# Reading the interface between a minibinder and Aec69

The surface this minibinder covers on Aec69, a protein from Enterobacterales, is made mostly of β-strands, with a loop alongside. It offers a nonpolar patch of valines, a tryptophan and a proline, together with charged side chains and backbone groups available for hydrogen bonding.

Target sequence (possibly one domain of the protein): MNNMLKSVISAATLSLCLLTPAHAEEQRYISIRNTDTVWVPGNICVYRFRLDNGGSGEGFGPLTLSLRLKDEQGNTLAVGEMGVEPFGDSDASRTQDASLEHECVENVSSVEIMKATEASEGYQTDLPLSVFDPQYYRPLPVSVAGGKAS

Starting binder, 64 residues: LPRFMRGLSPEELEEARRVGREYYEKYKDDPDANEKFLEDAERLGISMDKARYYSYYMNLFREQ

Structure prediction before any mutation:
């Protein structure tokens, strides 16, 4: 008798989760490109990026991007996290520069975005990687994890 | 800005940019620019923190 009530509750919970995808209805936009790499003492490389919301007018809070530096064969050479300051609230603030600092490694050929989170009032929320429009622009092409591998 | 420069005042950033440009002009055609800059920094007693600030802009201008 009590077992039937538990089963009904479980089924209703699953149905409600499937019917409420409203959290993904609006998709913001970020184009991202690597602009240069700068060496500093201590054999540290500063990989610089420019982010641009494309003039969409919907801004971003502080971001954390998990980045992978790869060689030509797609092997992981290094991983790191890059902080991005808020941007994109207006045409005057549509771009933001950011950098990843890491000990210089040889043979870096590309950069891959593995994960992104956005901070809002003390909470971290996942930012879907489909938000990113990675640019082919040299010196280092950018890609997103799970994108076109061919 | 790189994390190691985020605490600099506007005046400190302006100095770093100005000094970095001076070293860029000094060594822009030299393949050993980083080594020669480090030799100058040691000779002049420039702290490692400032050496990073100055070299950041020196090398940024070389990339332009």
């Amino acid at each position: 008798m009590n077992n039937m009530l538990k089963s009904v509750i479980s089924a209703a919970t699953l149905s409600l989760c499937l019917l409420t995808p409203a959290h993904a209805e609006e998709q913001r936009y970020i184009s991202i490109r690597n602009t240069d790499t700068v060496w500093v003492p201590g054999n540290i490389c500063v990989y610089r990026f420019r982010l641009d919301n494309g003039g969409s007018g919907e801004g971003f809070g502080p971001l954390t991007l998990s980045l992978r530096l790869k060689d030509e064969q797609g092997n992981t050479l290094a991983v790191g996290e890059m902080g991005v300051e808020p941007f994109g609230d207006s045409d005057a603030s549509r771009t933001q520069d950011a950098s990843l600092e890491h000990e210089c490694v040889e043979n870096v050929s590309s950069v891959e975005i593995m994960k992104a989170t956005e901070a809002s009032e003390g909470y971290q929320t996942d930012l879907p990687l489909s938000v990113f429009d990675p640019q082919y622009y040299r010196p280092l092409p950018v890609s997103v994890a799970g994108g076109k591998a061919s | 800005l790189p994390r190691f420069m985020r605490g600099l005042s506007p005046e400190e950033l302006e100095e770093a940019r100005r000094v970095g440009r001076e070293y860029y002009e000094k060594y822009k055609d030299d393949p050993d620019a980083n080594e020669k800059f480090l030799e100058d920094a040691e000779r002049l007693g420039i702290s490692m923190d400032k050496a990073r600030y100055y070299s950041y802009y020196m090398n940024l201008f070389r990339e332009q």

The binder's N-terminal loop lies against the target's Val40, Val46, Glu81 and Glu101. Its second helix meets the target's Trp39 and Pro41, and its third follows the stretch from Asp36 to Pro41 and reaches Val46 and Arg48.

All structures and binding changes here are computed predictions, not laboratory measurements. Each round mutates the incumbent, the best binder so far, and compares the variant with it.

## Round 1: Arg52 to Phe

The binder's Arg52, in helix 3, rests against the target's Val40 and Pro41 and hydrogen-bonds to the Pro41 backbone. According to the prediction, the Phe variant binds far worse than the incumbent, and no reliable bound arrangement emerges. A rigid ring may fit poorly where a flexible chain lay, and it cannot supply the hydrogen bond.

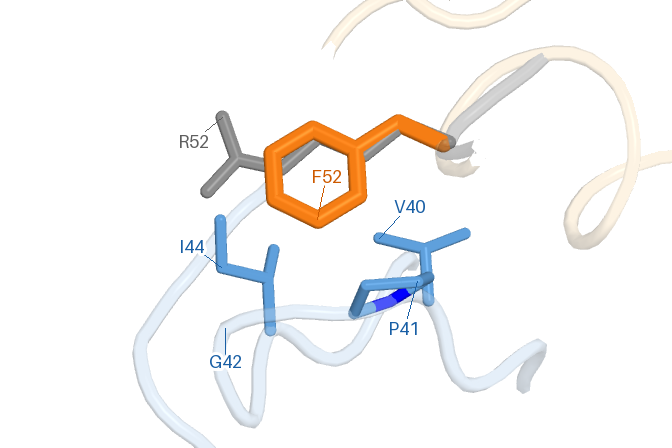
Arg52 to Phe, overlaid on the incumbent's pose near target Val40 and Pro41, with the old side chain gray, the new one orange and target residues blue. Each close-up shows one of several predicted models, with close polar atoms joined by dashes; the text counts only contacts that most of the models share.

## Round 2: Asn34 to His

Consider His in place of Asn34, a helix 2 residue that lies against the target's Trp39. This mutation sharply worsens predicted binding and leaves the binder's placement uncertain. The larger imidazole ring may be hard to accommodate beside the tryptophan.

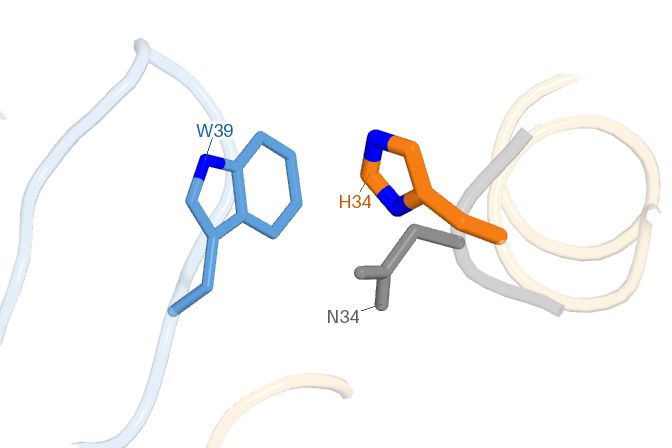
Asn34 to His beside target Trp39.

## Round 3: Pro2 to Ser, Tyr56 to Phe, Leu60 to Ala and Glu63 to Tyr

The binder's Pro2 touches the target's Val46 and Glu101. Tyr56 covers target Val38, Val40, Val46 and Arg48, hydrogen-bonding to the last, while Leu60 meets Val38 and Arg48, and Glu63 meets Asp36.

With all four mutations introduced, predicted affinity falls steeply, and the complex cannot be modelled with confidence. The variant gives up a proline ring, a hydroxyl and some nonpolar bulk at once, so no single mutation can be blamed.

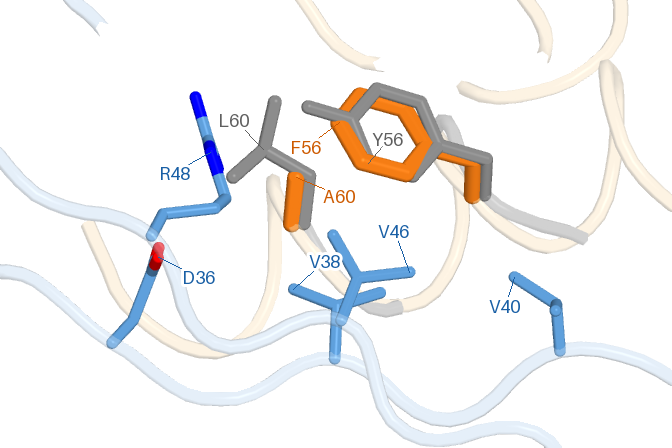
Tyr56 to Phe and Leu60 to Ala near target Val38, Val40, Val46 and Arg48.

## Round 4: Asn59 to Arg

Asn59, in the binder's third helix, hydrogen-bonds to the backbone of the target's Trp39. Owing to the change to Arg, the modelled complex weakens greatly and has no dependable geometry. A bond to backbone demands the right reach, and Arg is probably too long to stand in for the short amide.

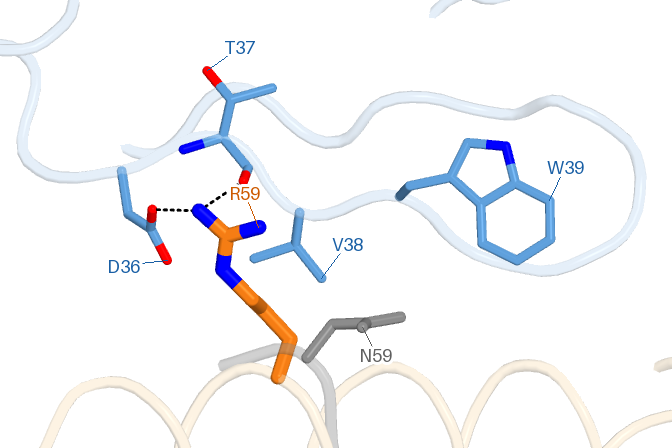
Asn59 to Arg beside the target strand from Asp36 to Trp39.

## Round 5: Phe4 to Gln

The binder's Phe4 sits in the N-terminal loop, against the target's Val40, Val46 and Glu101. Gln here is expected to weaken the complex severely, and the prediction settles on no convincing placement. A polar amide is likely a poor cover for two valines.

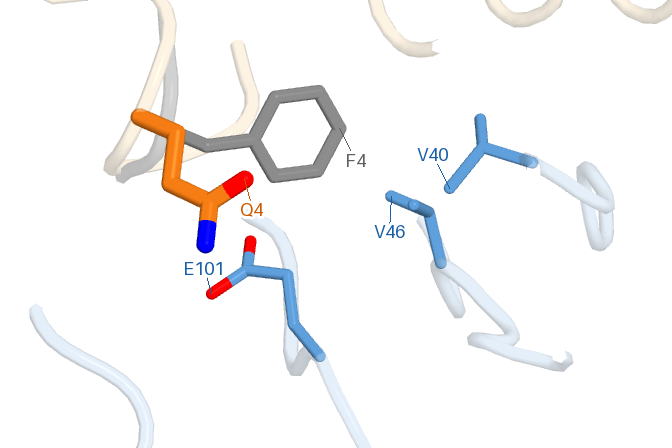
Phe4 to Gln, overlaid on the incumbent's pose near target Val40, Val46 and Glu101.

## Round 6: Leu60 to Ile

Leu60, late in helix 3, contacts the target's Val38 and Arg48. When Ile is introduced, the predicted complex is tighter, and this variant becomes the incumbent. Ile60 keeps the Arg48 contact but loses Val38. Its different branching may suit the nonpolar stem of the arginine, though the contacts alone do not explain the gain.

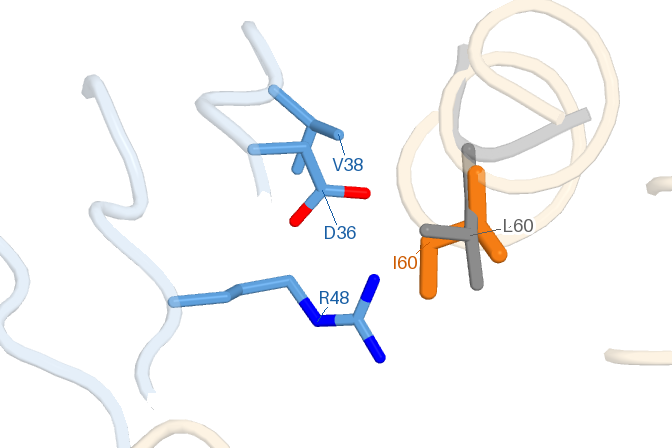
Leu60 to Ile near target Val38 and Arg48.

## Round 7: Phe4 to Leu

This time the binder's Phe4, which spans target Val40, Val46 and Glu101, becomes Leu. The variant is predicted to bind worse than the incumbent.

Leu4 touches Glu101 and hydrogen-bonds to it through its own backbone, but reaches neither valine. Elsewhere in the binder, Ile60 picks up target Val38, and Arg3 loses its bond to the target's Glu81 backbone. Taken with Gln, this suggests that the position needs the reach of the ring as well as its nonpolar character.

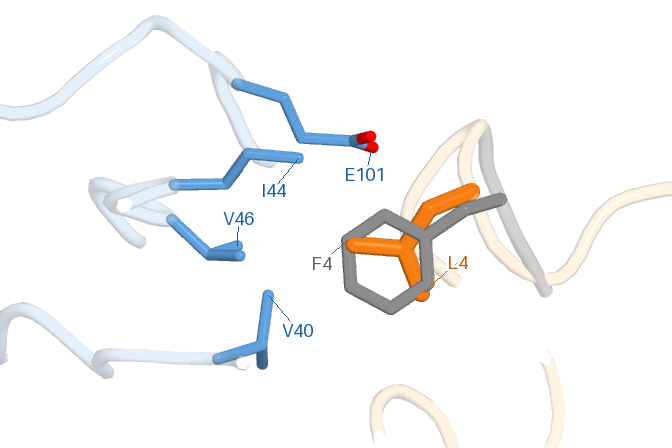
Phe4 to Leu near target Val40, Val46 and Glu101.

## Round 8: Tyr53 to Glu

Take Glu in place of Tyr53, a helix 3 residue with no consistent contact with the target. The mutation leaves predicted binding about the same, so the incumbent stays. Glu53 makes no lasting contact either, which probably explains why such a large change in chemistry matters so little.

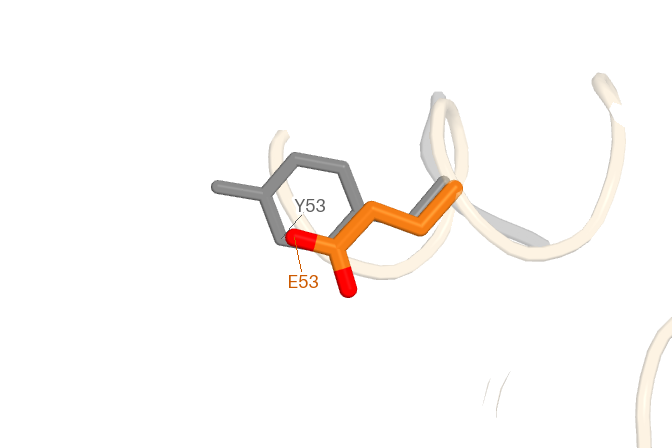
Tyr53 to Glu, with no target residue close enough to draw.

## Round 9: Pro2 to Tyr, Arg52 to Tyr, Ser55 to Tyr and Ile60 to Val

In the incumbent, Pro2 meets the target's Val46 and Glu101, and Arg52 meets Val40 and Pro41, bonding to the latter's backbone. Ser55 also touches target Pro41, and Ile60 touches Arg48.

With these mutations in place, computed affinity drops a long way, and no trustworthy docking remains. Two new rings beside the target's Pro41 could crowd it, in keeping with round 1, but the four effects cannot be separated.

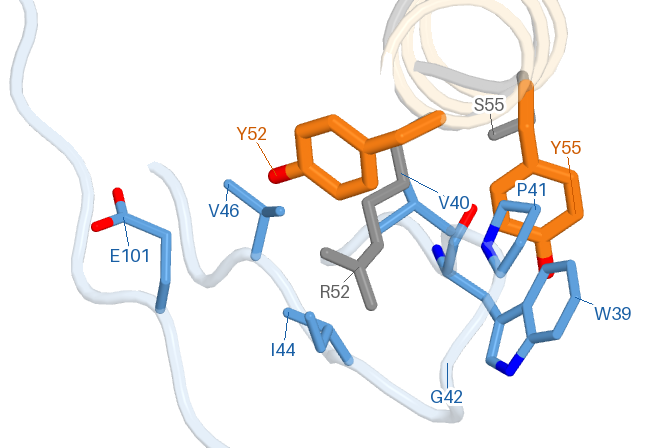
Arg52 to Tyr and Ser55 to Tyr, overlaid on the incumbent's pose near target Trp39, Val40 and Pro41.

## Round 10: Asn34 to Leu

The binder's Asn34, against the target's Trp39, now becomes Leu. As a result, the modelled complex weakens drastically and its arrangement is uncertain. Leu might seem a natural partner for tryptophan, yet it fares as poorly as His. The site may depend on the compact, polar amide of Asn, although the known contact does not show why.

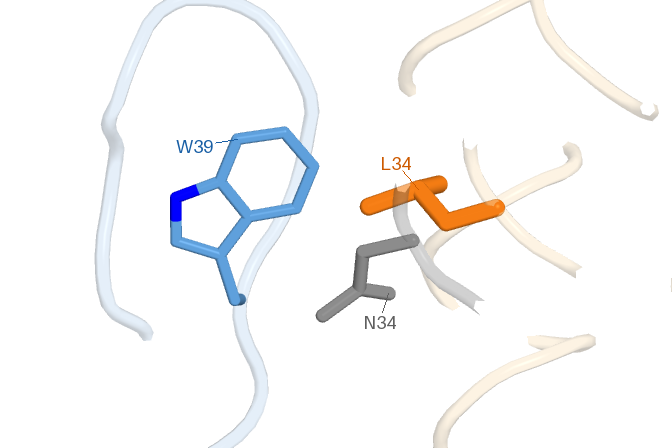
Asn34 to Leu beside target Trp39.

## Round 11: Arg3 to Leu

The incumbent's Arg3 hydrogen-bonds to the backbone of the target's Glu81 and, through its own backbone, to Glu101. Leu here is expected to weaken the complex. Leu3 keeps the backbone bond to Glu101 and lies against that residue, but the Glu81 bond disappears. Losing a hydrogen-bond donor and a positive charge near two glutamates is the likely cost.

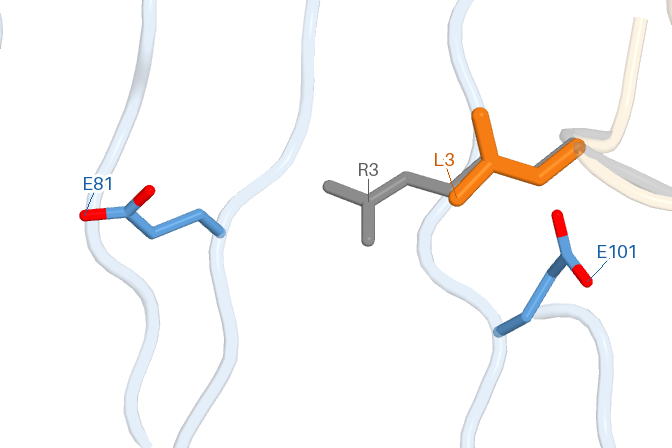
Arg3 to Leu near target Glu81 and Glu101.

## Round 12: Pro2 to Thr

The binder's Pro2 nestles against the target's Val46 and Glu101. When Thr replaces it, the predicted complex is much weaker. Thr2 touches Glu101 and gains a hydrogen bond to it, but leaves Val46, while neighboring Arg3 loses its bond to the target's Glu81. Proline probably both covers the valine and holds the loop in shape.

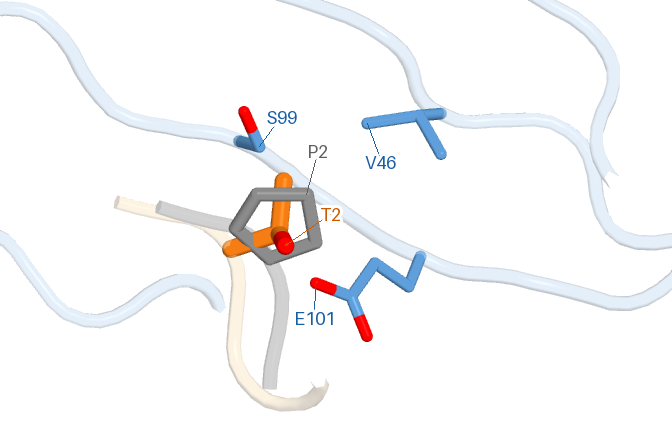
Pro2 to Thr near target Val46, Ser99 and Glu101.

## Round 13: Leu1 to Tyr

Leu1, at the binder's tip, only grazes the target's Ser99. According to the prediction, the Tyr variant binds less well than the incumbent. Tyr1 brushes Ser99 just as lightly, so the contacts offer no explanation.

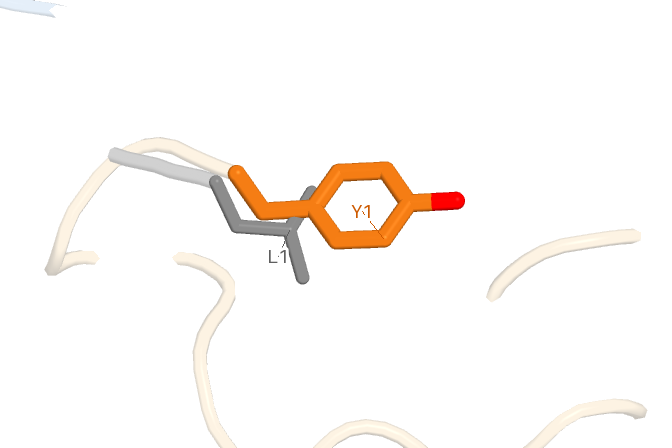
Leu1 to Tyr, with no target residue near enough to be shown.

## Round 14: Glu63 to Asn

Consider Asn for Glu63, which lies against the target's Asp36 at the end of helix 3. This mutation improves predicted binding and joins Ile60 in the incumbent. Asn63 hydrogen-bonds to the backbone of the target's Thr37. The neutral amide plausibly helps twice, by removing a negative charge next to an aspartate and by engaging the strand.

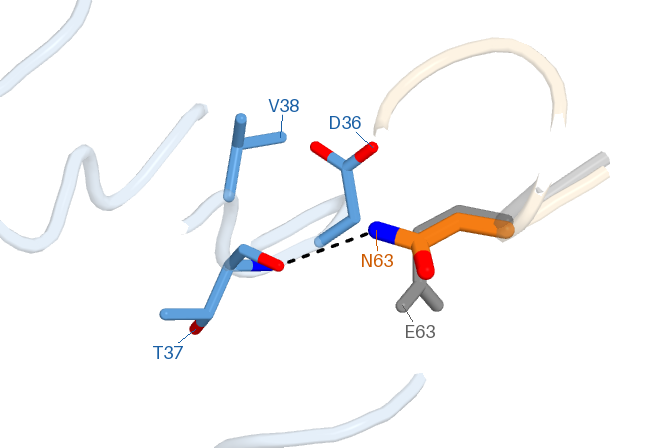
Glu63 to Asn near target Asp36, Thr37 and Val38.

## Round 15: Tyr56 to Arg

The binder's Tyr56 lies across the target's valine patch and hydrogen-bonds to Arg48. With Arg introduced, predicted affinity plunges, and the binder finds no well-defined position. The mutation likely strips an aromatic cover from the valines while setting one positive charge beside another.

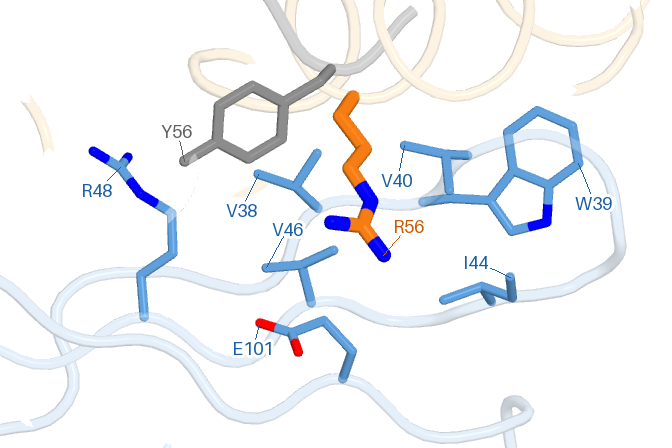
Tyr56 to Arg, overlaid on the incumbent's pose near target Val38, Val40, Val46 and Arg48.

## Round 16: Pro2 to Asn

The binder's Pro2, in contact with target Val46 and Glu101, becomes Asn. Owing to this mutation, the computed complex weakens greatly. Asn2 trades both contacts for a hydrogen bond to the target's Ser99, and Arg3 again lets go of Glu81. As with Thr, a new polar bond seems unable to replace proline's packing and rigidity.

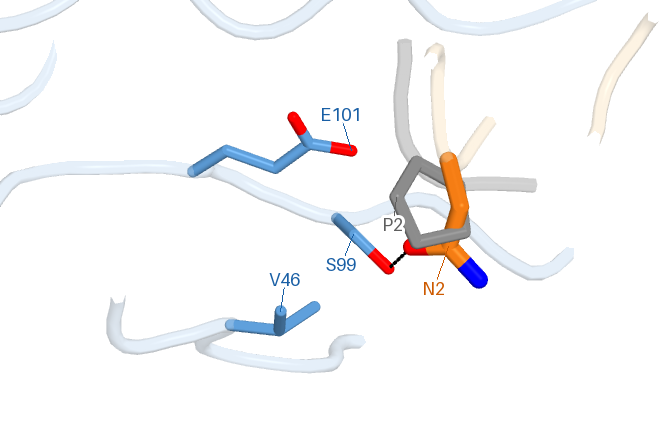
Pro2 to Asn near target Val46, Ser99 and Glu101.

## Round 17: Leu38 to Val, Arg52 to Met, Ser55 to Ala and Ile60 to Met

The incumbent's Leu38, in helix 2, and Ser55 both touch the target's Pro41. Arg52 contacts target Val40 and Pro41, with its bond to the Pro41 backbone, and Ile60 contacts Arg48. Together, the four mutations are expected to strengthen the complex, and all are carried forward.

Val38 of the binder now meets the target's Trp39. Met52 and Ala55 each touch target Val40 and Pro41, and Met60 stays on Arg48. A more nonpolar face may suit this patch, though no mutation can take individual credit. The backbone bond from position 52 proves dispensable in this combination, which points toward shape as the trouble with Phe in round 1.

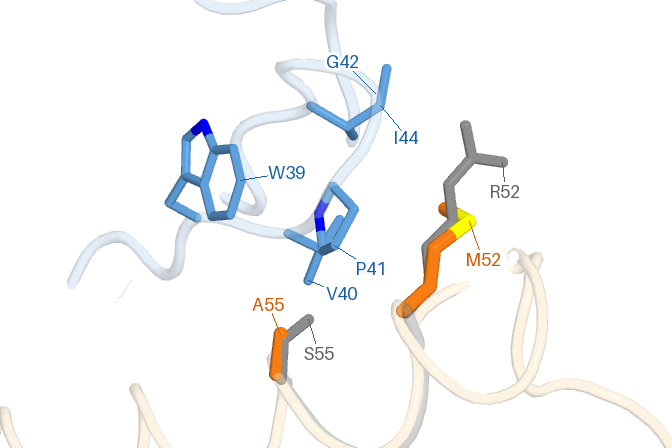
Arg52 to Met and Ser55 to Ala near target Trp39, Val40 and Pro41.

## What Aec69 wants from a binder

The best design carries Val38, Met52, Ala55, Met60 and Asn63. It is predicted to bind far better than the starting binder, with a confidently modelled interface.

Final sequence: LPRFMRGLSPEELEEARRVGREYYEKYKDDPDANEKFVEDAERLGISMDKAMYYAYYMNMFRNQ

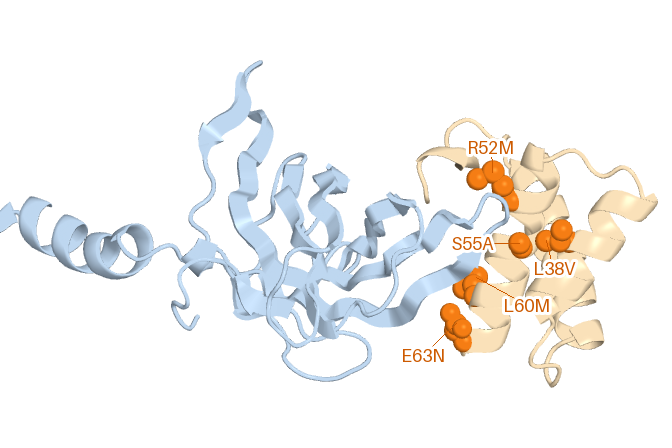
The whole final complex, with the target pale blue, the binder pale orange and side chains that differ from the start as orange spheres.

The predictions favor keeping the binder's Pro2, Phe4 and Tyr56 over the target's valines, with the tyrosine also hydrogen-bonding to Arg48. They favor Arg at position 3, which in the final model forms a salt bridge with target Glu101, and Leu over Tyr at position 1.

Along the target's Asp36 to Trp39 strand, they favor short amides. The binder's Asn34 rests on Trp39, Asn59 bonds to that residue's backbone, and Asn63 ends up bonding to both Asp36 and the Thr37 backbone.

Around target Trp39, Val40 and Pro41, the favored side chains are small or flexible and nonpolar: the binder's Val38, Met52 and Ala55, tested only as a group with Met60, alongside the unchanged Met48. Position 60 suits a nonpolar chain against target Arg48, while position 53 tolerates Glu.

The predictions disfavor an aromatic ring at binder position 52, Arg at 56 or 59, His or Leu at 34, an acid facing the target's Asp36, and polar replacements for Pro2 or Phe4, even those that bring a new hydrogen bond.